# Mutating a helical minibinder against an E. coli antitoxin

How does a pair of helices hold on to a surface made mostly of loops? The site on this target, the antitoxin of a toxin-antitoxin stability system from Escherichia coli, mixes aromatic rings and prolines with arginines, lysines and glutamines. A binder has to cover the nonpolar parts without stranding the polar groups among them.

Target sequence: ARDWYRQHHADSNWYENAYGDFREVCGIFGIDLRQRVFRLSNGRFMEEPSIWFSGFCSQGDGACFEGRWHWQPATVRRIRKYAPQEHELHRIADALQAVQKRNFWQLQAEISHRGRYCHPYSMDITVTRNSPTGQAMTADAEAAVSEALRDLAFWLYRQLENEYD

Starting binder, 72 residues: NKEAKEYMKKAKELEKEMLEEIDRFEDEWFENSGITPEERERAVKEMRRKVAAYAKEIDALYEKALAALEAQ

Co-folded model of the target and the binder:
Amino acid sequence: ARDWYRQHHADSNWYENAYGDFREVCGIFGIDLRQRVFRLSNGRFMEEPSIWFSGFCSQGDGACFEGRWHWQPATVRRIRKYAPQEHELHRIADALQAVQKRNFWQLQAEISHRGRYCHPYSMDITVTRNSPTGQAMTADAEAAVSEALRDLAFWLYRQLENEYD
Amino acid sequence: NKEAKEYMKKAKELEKEMLEEIDRFEDEWFENSGITPEERERAVKEMRRKVAAYAKEIDALYEKALAALEAQ
Repeated sequence: ARDWYRQHHADSNWYENAYGDFREVCGIFGIDLRQRVFRLSNGRFMEEPSIWFSGFCSQGDGACFEGRWHWQPATVRRIRKYAPQEHELHRIADALQAVQKRNFWQLQAEISHRGRYCHPYSMDITVTRNSPTGQAMTADAEAAVSEALRDLAFWLYRQLENEYD
Repeated sequence: NKEAKEYMKKAKELEKEMLEEIDRFEDEWFENSGITPEERERAVKEMRRKVAAYAKEIDALYEKALAALEAQ
């Protein structure tokens, strides 16, 4: 069923505005979305971002994405300018800035998705601290980063749901 | 330990300097018209590189503070 949705998003443009907004938000937040490479029948290559969703009828429905998160300057200012009414995005940006500050801006995360389930809790999030002297991340870092990134996937789902309606 | 405290003080001063530079960067690159998207993106990457350099130096100062405490 969820594999059908990947097919569906390739055939439909209804979600392109939500995907476009999400790509802009990722750029502001410092998330490099994983690009999936396809070889077309004419031999050329096409790239699509690794964004997945299923909806909009059950508690198991949701959205997820794959990529890499890193510190990005001006996230808090940029997101408020880009989306002044999106208070959830502002909260997420503030949370990520705070945890980066406590970890000397050395945090990064790998975000992966495996299986057929498309939900923020189906994402595997691995947080690391790139410290040249081997310092460990603060005790709160893994949870704070993971929660913020899953909340971003919940935000994406709401945008897709709104576009679908 | 006085030596460790001096290293920590230097690290805090460097962190303050870095935060002030980030603030100036945000004002310069996100309030000004006439900057192309490409120019802004290059500036963002350069600021990330500068912050990584600050973080490395701050880490090194913290390591020196710890070494000073262990020598006590």

Nothing here is measured; all structures and effects are predicted.

At the start, binder helix 1 runs past the target's W105, W71, P73 and R77. A loop leads into helix 2, which returns past the target's P73, W71, F104 and Q135. Each candidate is made from, and compared with, the best design so far, called the template.

## V44S

The V44S variant is predicted to bind about as tightly as the template and is not kept. In helix 2, valine rests against the target's P73, whereas the smaller, polar serine only grazes P73 and Q72. The valine contact appears dispensable, perhaps because other binder side chains also cover this proline.

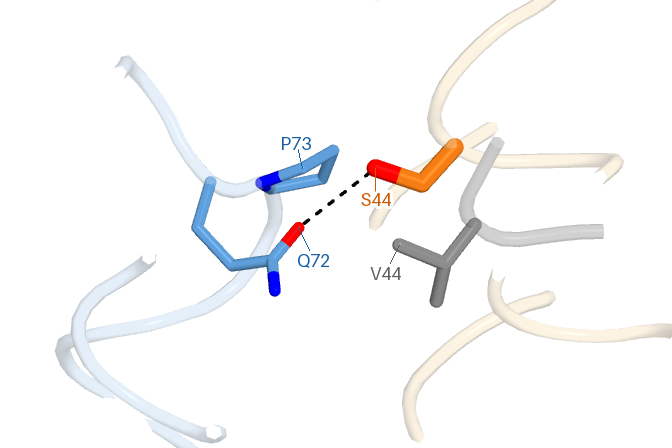
V44S beside target Q72 and P73, with the old side chain in gray, the new one in orange and target residues in blue. Throughout, dashed lines are the polar contacts of just the one model drawn; the text goes by what most predictions agree on, which may be fewer bonds.

## E26M/R48K

It seems from the prediction that E26M/R48K binds far less strongly than the template. E26, in helix 1, forms a salt bridge with target R77 and a hydrogen bond to the backbone of A74. R48, in helix 2, lies along target H70, W71 and P73. Methionine has no carboxylate, and lysine lacks arginine's flat guanidinium. Either loss could matter, but the variant cannot be placed reliably.

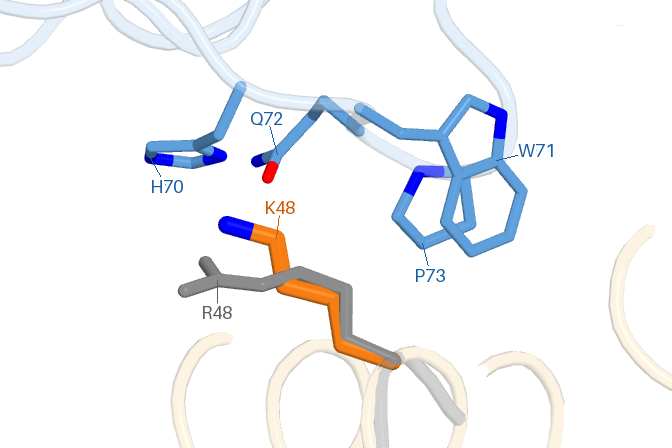
R48K laid onto the template's pose, near target H70, W71, Q72 and P73.

## E26W

The model says E26W weakens the interface. No dependable binding mode emerges, but a bulky indole cannot accept a hydrogen bond from the target's A74 backbone as glutamate can. A carboxylate probably suits this spot, although size may also be at fault.

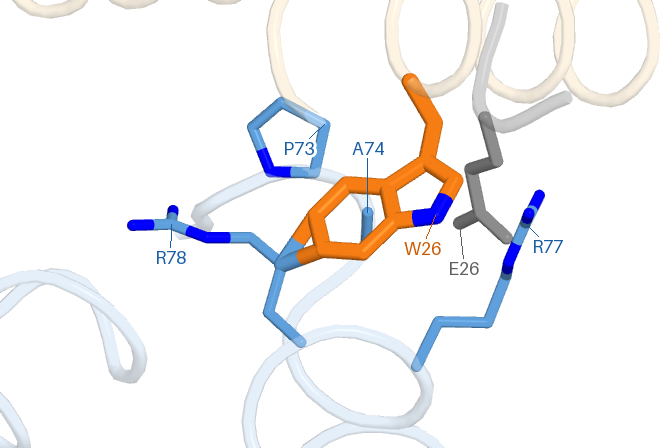
E26W among target P73, A74, R77 and R78.

## F30P/E31M

The F30P/E31M variant shows poorer predicted binding, with an uncertain placement. In the binder's loop, F30 covers target A74 and R78, and E31 pairs with target R77. The mutations remove both an aromatic ring and a charge, and proline restricts the backbone, so the cause cannot be singled out.

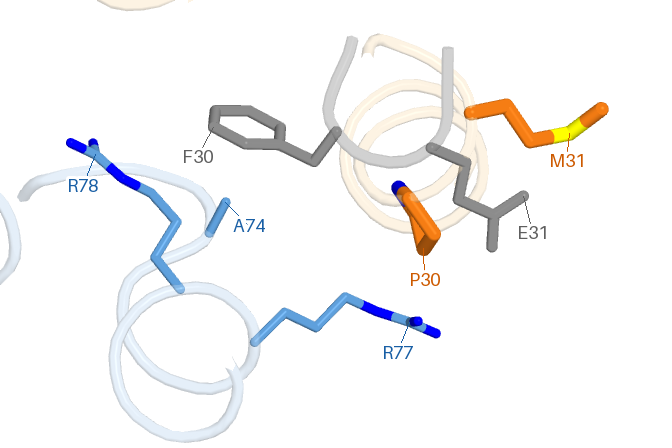
F30P/E31M near target A74, R77 and R78.

## S33Y

Our calculations indicate that S33Y favors complex formation, and it becomes the template. Neither serine nor tyrosine at this loop position keeps contact with the target. Elsewhere, binder L19 gains target K101, F25 gains W71 and E26 gains P73, while I22 leaves W71 and E26 loses its salt bridge to R77. Tyrosine may influence how the loop sets the helices, but no direct contact explains the gain.

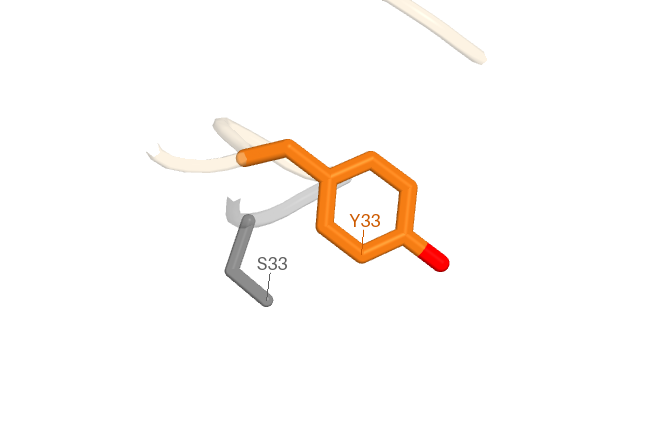
S33Y, with the old binder laid onto the new pose and no target residue close enough to draw.

## F25L/R42K

Scoring F25L/R42K gives a verdict of strongly detrimental to predicted binding. F25, in helix 1, spans target W71 and P73, while R42, in helix 2, has no lasting target contact. Leucine gives up a flat face suited to both rings, which makes it the likelier cause. However, the mutations arrive together and yield no trustworthy structure of the complex.

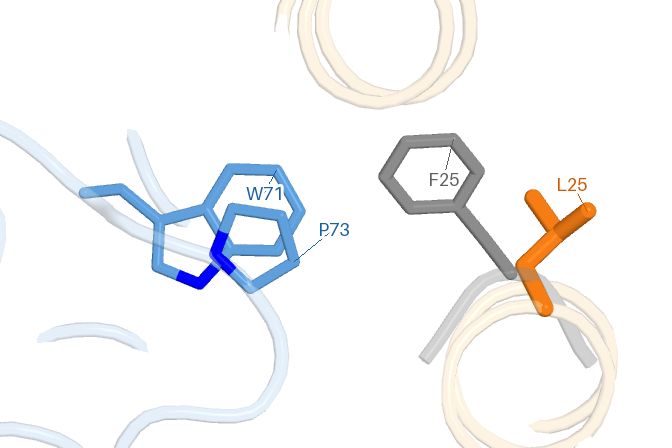
F25L next to target W71 and P73.

## W29V/V44I/A55I

The W29V/V44I/A55I variant is predicted to bind far less tightly than the template. W29, in helix 1, touches target P73 and hydrogen-bonds to its backbone. In helix 2, V44 meets the same proline and A55 meets target F104. The mutations remove a large ring and add bulk at the other two sites; with the placement unresolved, their effects cannot be separated.

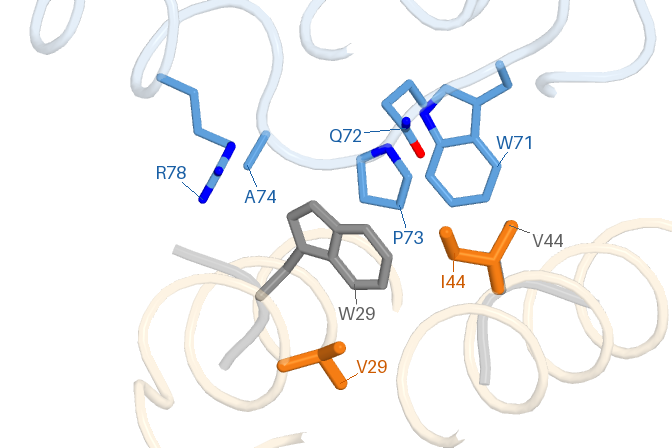
V44I and W29V laid onto the template's pose, near target W71, Q72, P73, A74 and R78.

## E26D/T36L

The E26D/T36L variant seems, in the model, to bind less strongly than the template. Aspartate keeps the hydrogen bonds to the target's A74 backbone and to R77, the latter through the binder's own backbone, but no longer reaches P73. Binder W29 also loses its hydrogen bond to that proline's backbone. Loop position 36 stays clear of the target, though an indirect effect from it remains possible.

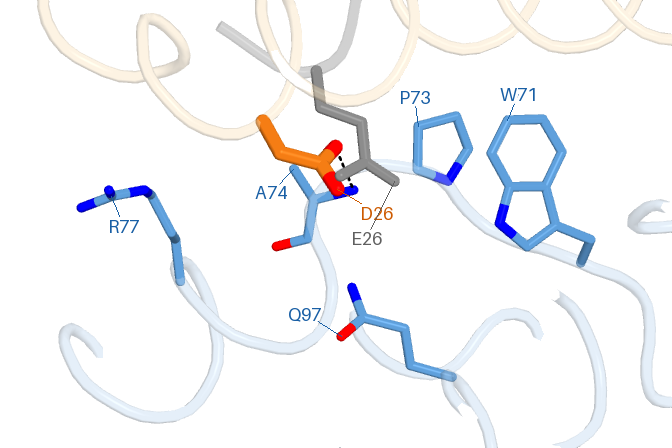
E26D with target W71, P73, A74, R77 and Q97.

## M18L/L19Y/D59L

The model says M18L/L19Y/D59L strengthens the interface, and all three mutations enter the template. In helix 1, L18 keeps methionine's contacts with target F104 and W105, and Y19 keeps leucine's with K101 and W105. In helix 2, D59 now only brushes target Q135, whereas L59 settles against it. A broader ring beside lysine and tryptophan could help, as could removing a poorly paired charge, but no mutation is isolated.

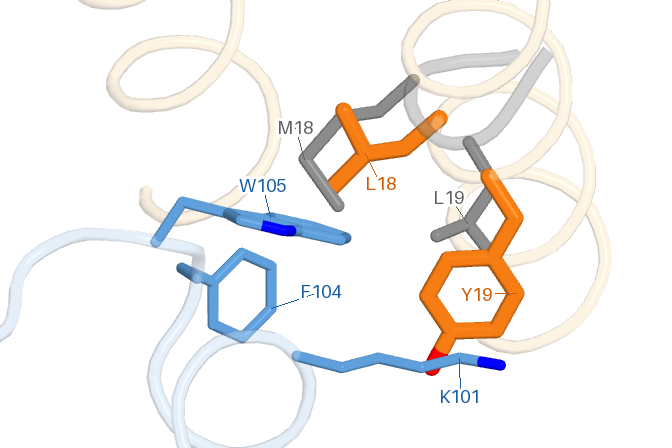
L19Y and M18L beside target K101, F104 and W105.

## E26D/W29V

The E26D/W29V variant shows better predicted binding and becomes the template. D26 keeps the hydrogen bond to the target's A74 backbone, and its own backbone bonds to R77. Both mutated positions give up contact with target P73, which binder M47 now reaches. Binder E15 gains target F104 and R48 gains H70, while a few other contacts lapse.

Both mutations have appeared in losing candidates, with other partners and on an earlier template. Shortening the two side chains together may let the helices seat differently, though neither is tested alone.

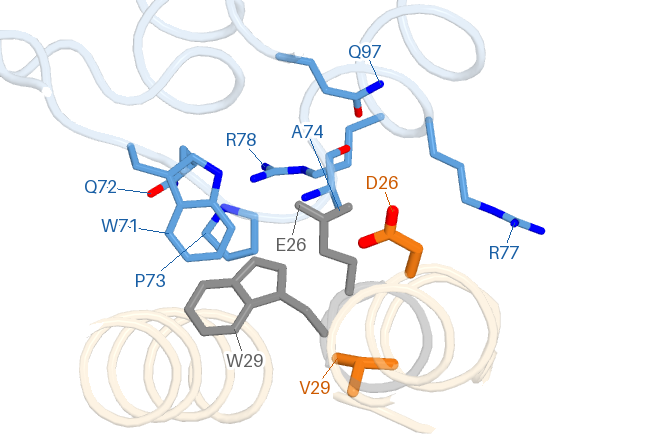
E26D/W29V near target W71, P73, A74, R77 and R78.

## M8Q/E39K

Our calculations indicate that M8Q/E39K disfavors complex formation. Neither position 8 in helix 1 nor 39 in helix 2 holds a target contact, before or after. Yet the binder shifts: I22 and F25 gain target W71, while F30 leaves A74 and M47 leaves P73. Altered helix packing or charge might be responsible; the contacts do not settle it.

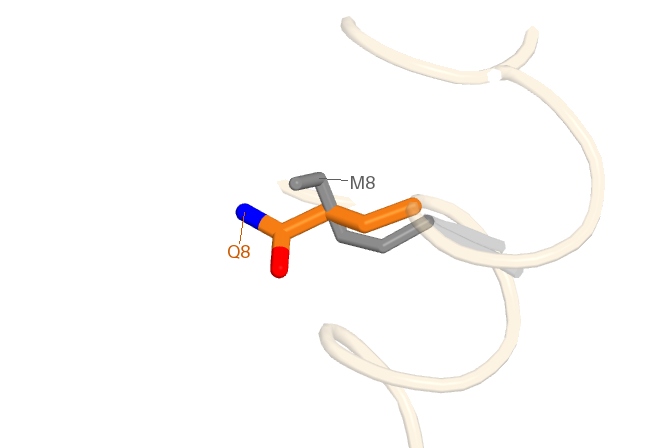
M8Q, with the old binder laid onto the new pose and no target residue within drawing range.

## I22V

Scored alone, I22V is predicted to be detrimental. Valine still touches target W105 from helix 1, but the binder moves, losing the D26 backbone bond to target R77, the F30 contact with A74 and the M47 contact with P73. New contacts, including F25 with target W71, apparently do not compensate. Isoleucine's extra carbon may help set the spacing of this helix.

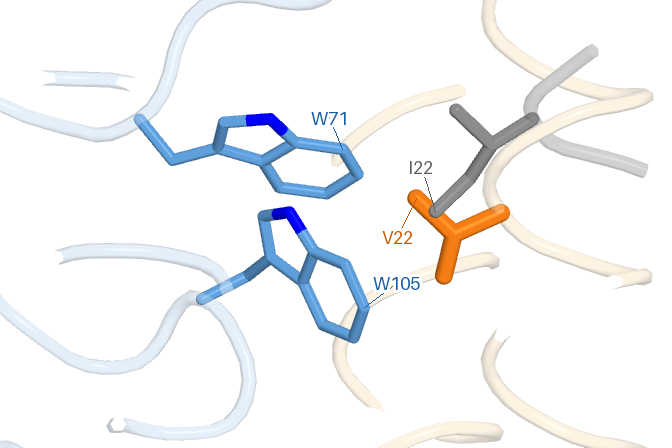
I22V near target W71 and W105.

## F25L/R42K/V51I

The F25L/R42K/V51I variant is predicted to bind about as tightly as the template, which stays. In a shifted pose, L25 touches target W71 and P73 rather than P73 and A74. In helix 2, V51 meets target W71 and W105, whereas I51 meets F104, W105 and Q106. Position 42 remains out of contact. The extra bulk at 51 may offset the smaller residue at 25, although the template has also changed since F25L/R42K.

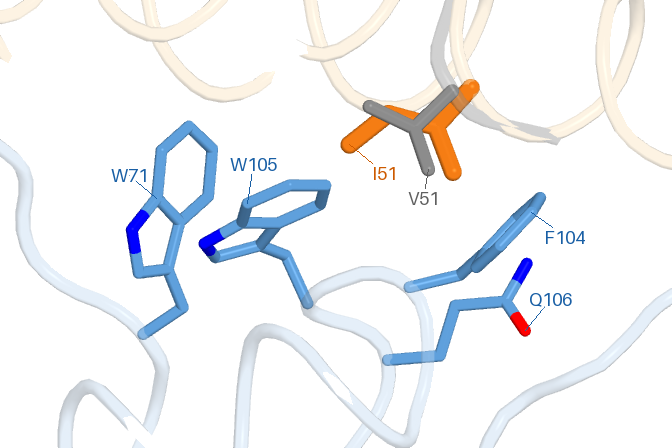
V51I with target W71, F104, W105 and Q106, the old binder laid onto the new pose.

## F25L

By itself, F25L seems to bind less strongly than the template in the prediction. Leucine retains target P73 but loses A74, and a new hydrogen bond from binder R48 to target Q72 does not make up for it. Phenylalanine probably covers this patch more fully. The result also suggests that the preceding candidate's other mutations were compensating.

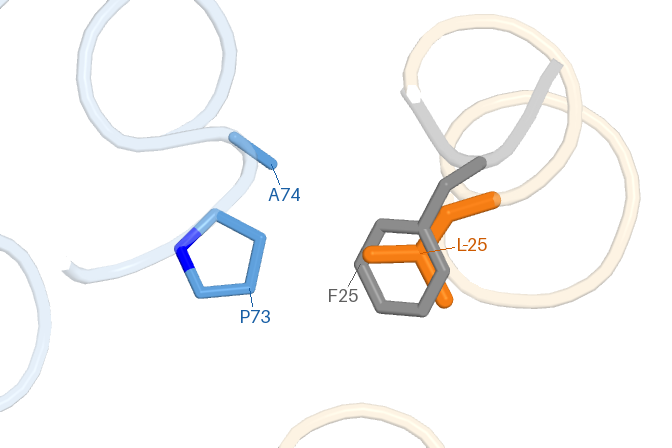
F25L against target P73 and A74.

## I22V/A55I

The model says I22V/A55I leaves the strength of the interface about the same, and the template is retained. V22 adds target W71 to its W105 contact, while I55 keeps F104 and loses Q106. The binder shifts, bringing L18 and Y19 onto target F104 and taking R48 off H70. Since I22V alone does worse, the larger residue at 55 appears to compensate in this arrangement.

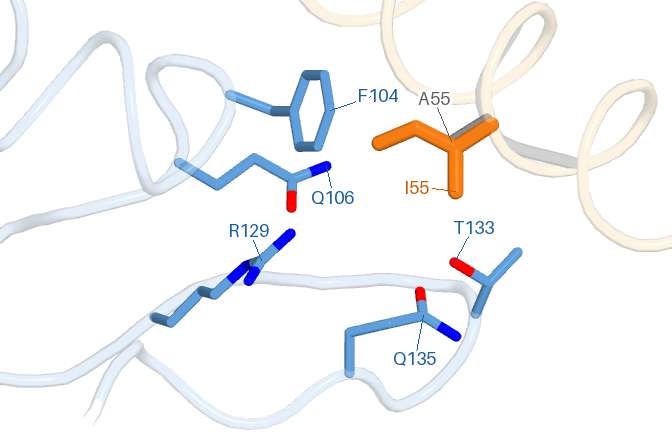
A55I near target F104, Q106, R129, T133 and Q135, with the old binder laid onto the new pose.

## A55I

The A55I variant shows much poorer predicted binding and has no credible placement. Alanine fits against target F104 and Q106, where a branched side chain probably crowds the interface. Isoleucine is tolerated alongside I22V, perhaps because the smaller valine allows a shift that makes room. The same crowding may have contributed in W29V/V44I/A55I.

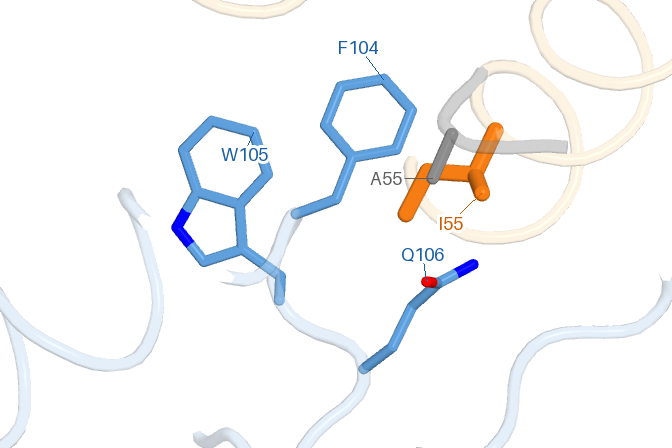
A55I beside target F104, W105 and Q106.

## I35N/R49A/A60G

Our calculations indicate that I35N/R49A/A60G is roughly neutral toward complex formation, so it is not carried forward. Position 35 in the loop and 49 in helix 2 make no persistent target contact in either form. Position 60 just skims target T133 as alanine or glycine. These side chains appear to contribute little to the interface.

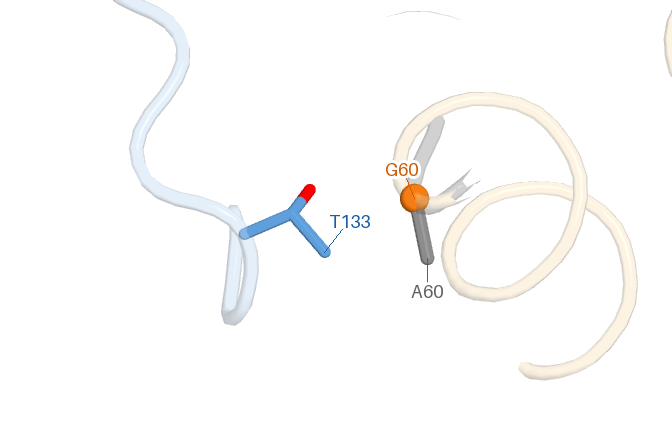
A60G near target T133.

## D26L/E31T/L59G

The computed verdict on D26L/E31T/L59G is strongly detrimental. The template's D26 hydrogen bond to the target's A74 backbone, E31 salt bridge to R77 and L59 contacts with F104 and Q135 all disappear. The binder adopts a different pose, with L26 against target Y117, H119, Y121 and S122. Removing anchors at both ends of the interface plausibly releases it, though their individual shares are unknown.

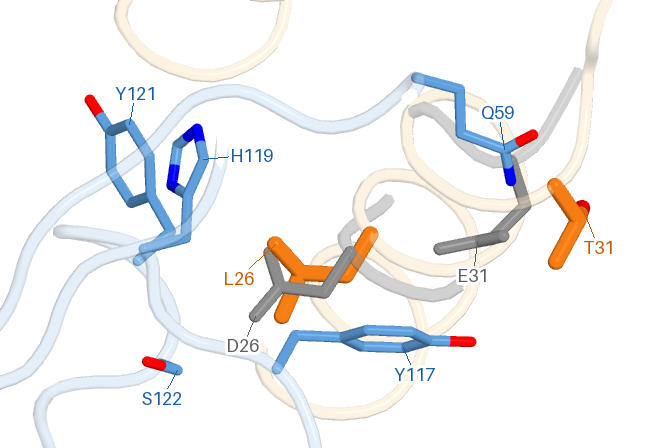
D26L/E31T near target Q59, Y117, H119, Y121 and S122, with the old binder laid onto the new pose.

## I58L

The I58L variant is predicted to bind far less tightly than the template. I58, in helix 2, leans on target F104. Leucine is equally large and similarly nonpolar but branches farther from the backbone, so shape presumably matters, either against that ring or between the binder's helices. The variant's placement is too uncertain to tell which.

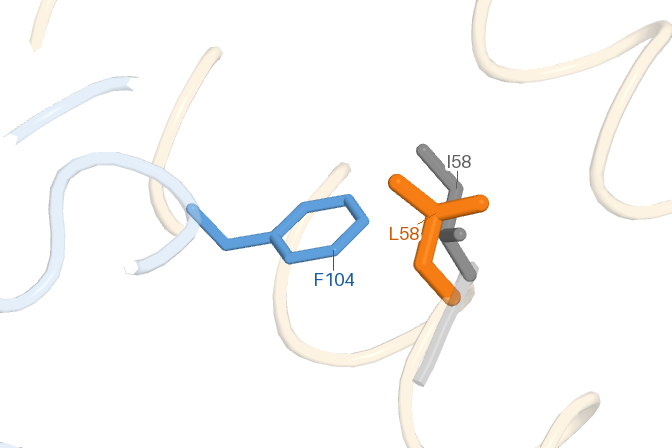
I58L laid onto the template's pose beside target F104.

## The resulting design

The best design overall is the template reached with E26D/W29V. It carries M18L, L19Y, E26D, W29V, S33Y and D59L, and is predicted to bind far better than the starting binder, with a confidently modelled interface.

Final sequence: NKEAKEYMKKAKELEKELYEEIDRFDDEVFENYGITPEERERAVKEMRRKVAAYAKEILALYEKALAALEAQ

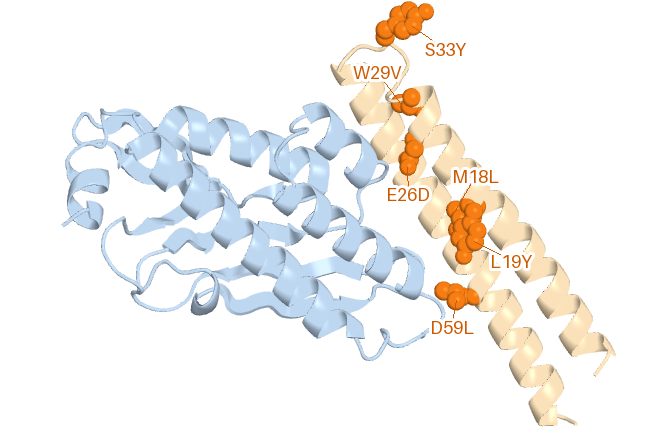
The final complex, with the target in pale blue, the binder in pale orange and side chains that differ from the start as orange spheres.

## What this target wants

The predictions favor closely fitted nonpolar side chains around the target's F104 and W105. Binder L18, Y19, I22 and V51 cover the tryptophan, while A55, I58 and L59 meet the phenylalanine. Isoleucine is preferred at 22 and 58, and alanine at 55 unless another mutation makes room.

Around the target's P73 and A74, they favor an aromatic ring at binder position 25 and a carboxylate at 26, in the best design an aspartate accompanied by valine at 29. Binder D27 and E31 pair with target R77, F30 covers A74 and R78, and R48 hydrogen-bonds to H70 and the W71 backbone. These last four are sensible to retain, though none is tested alone. Position 44 accepts serine, and 35, 49 and 60 tolerate a joint change.

The predictions argue against nonpolar replacements at 26, stripping the acids that face target R77, and resizing a fitted side chain without regard to its partners. Even positions away from the target need care, since mutations there can move the modelled binding in either direction.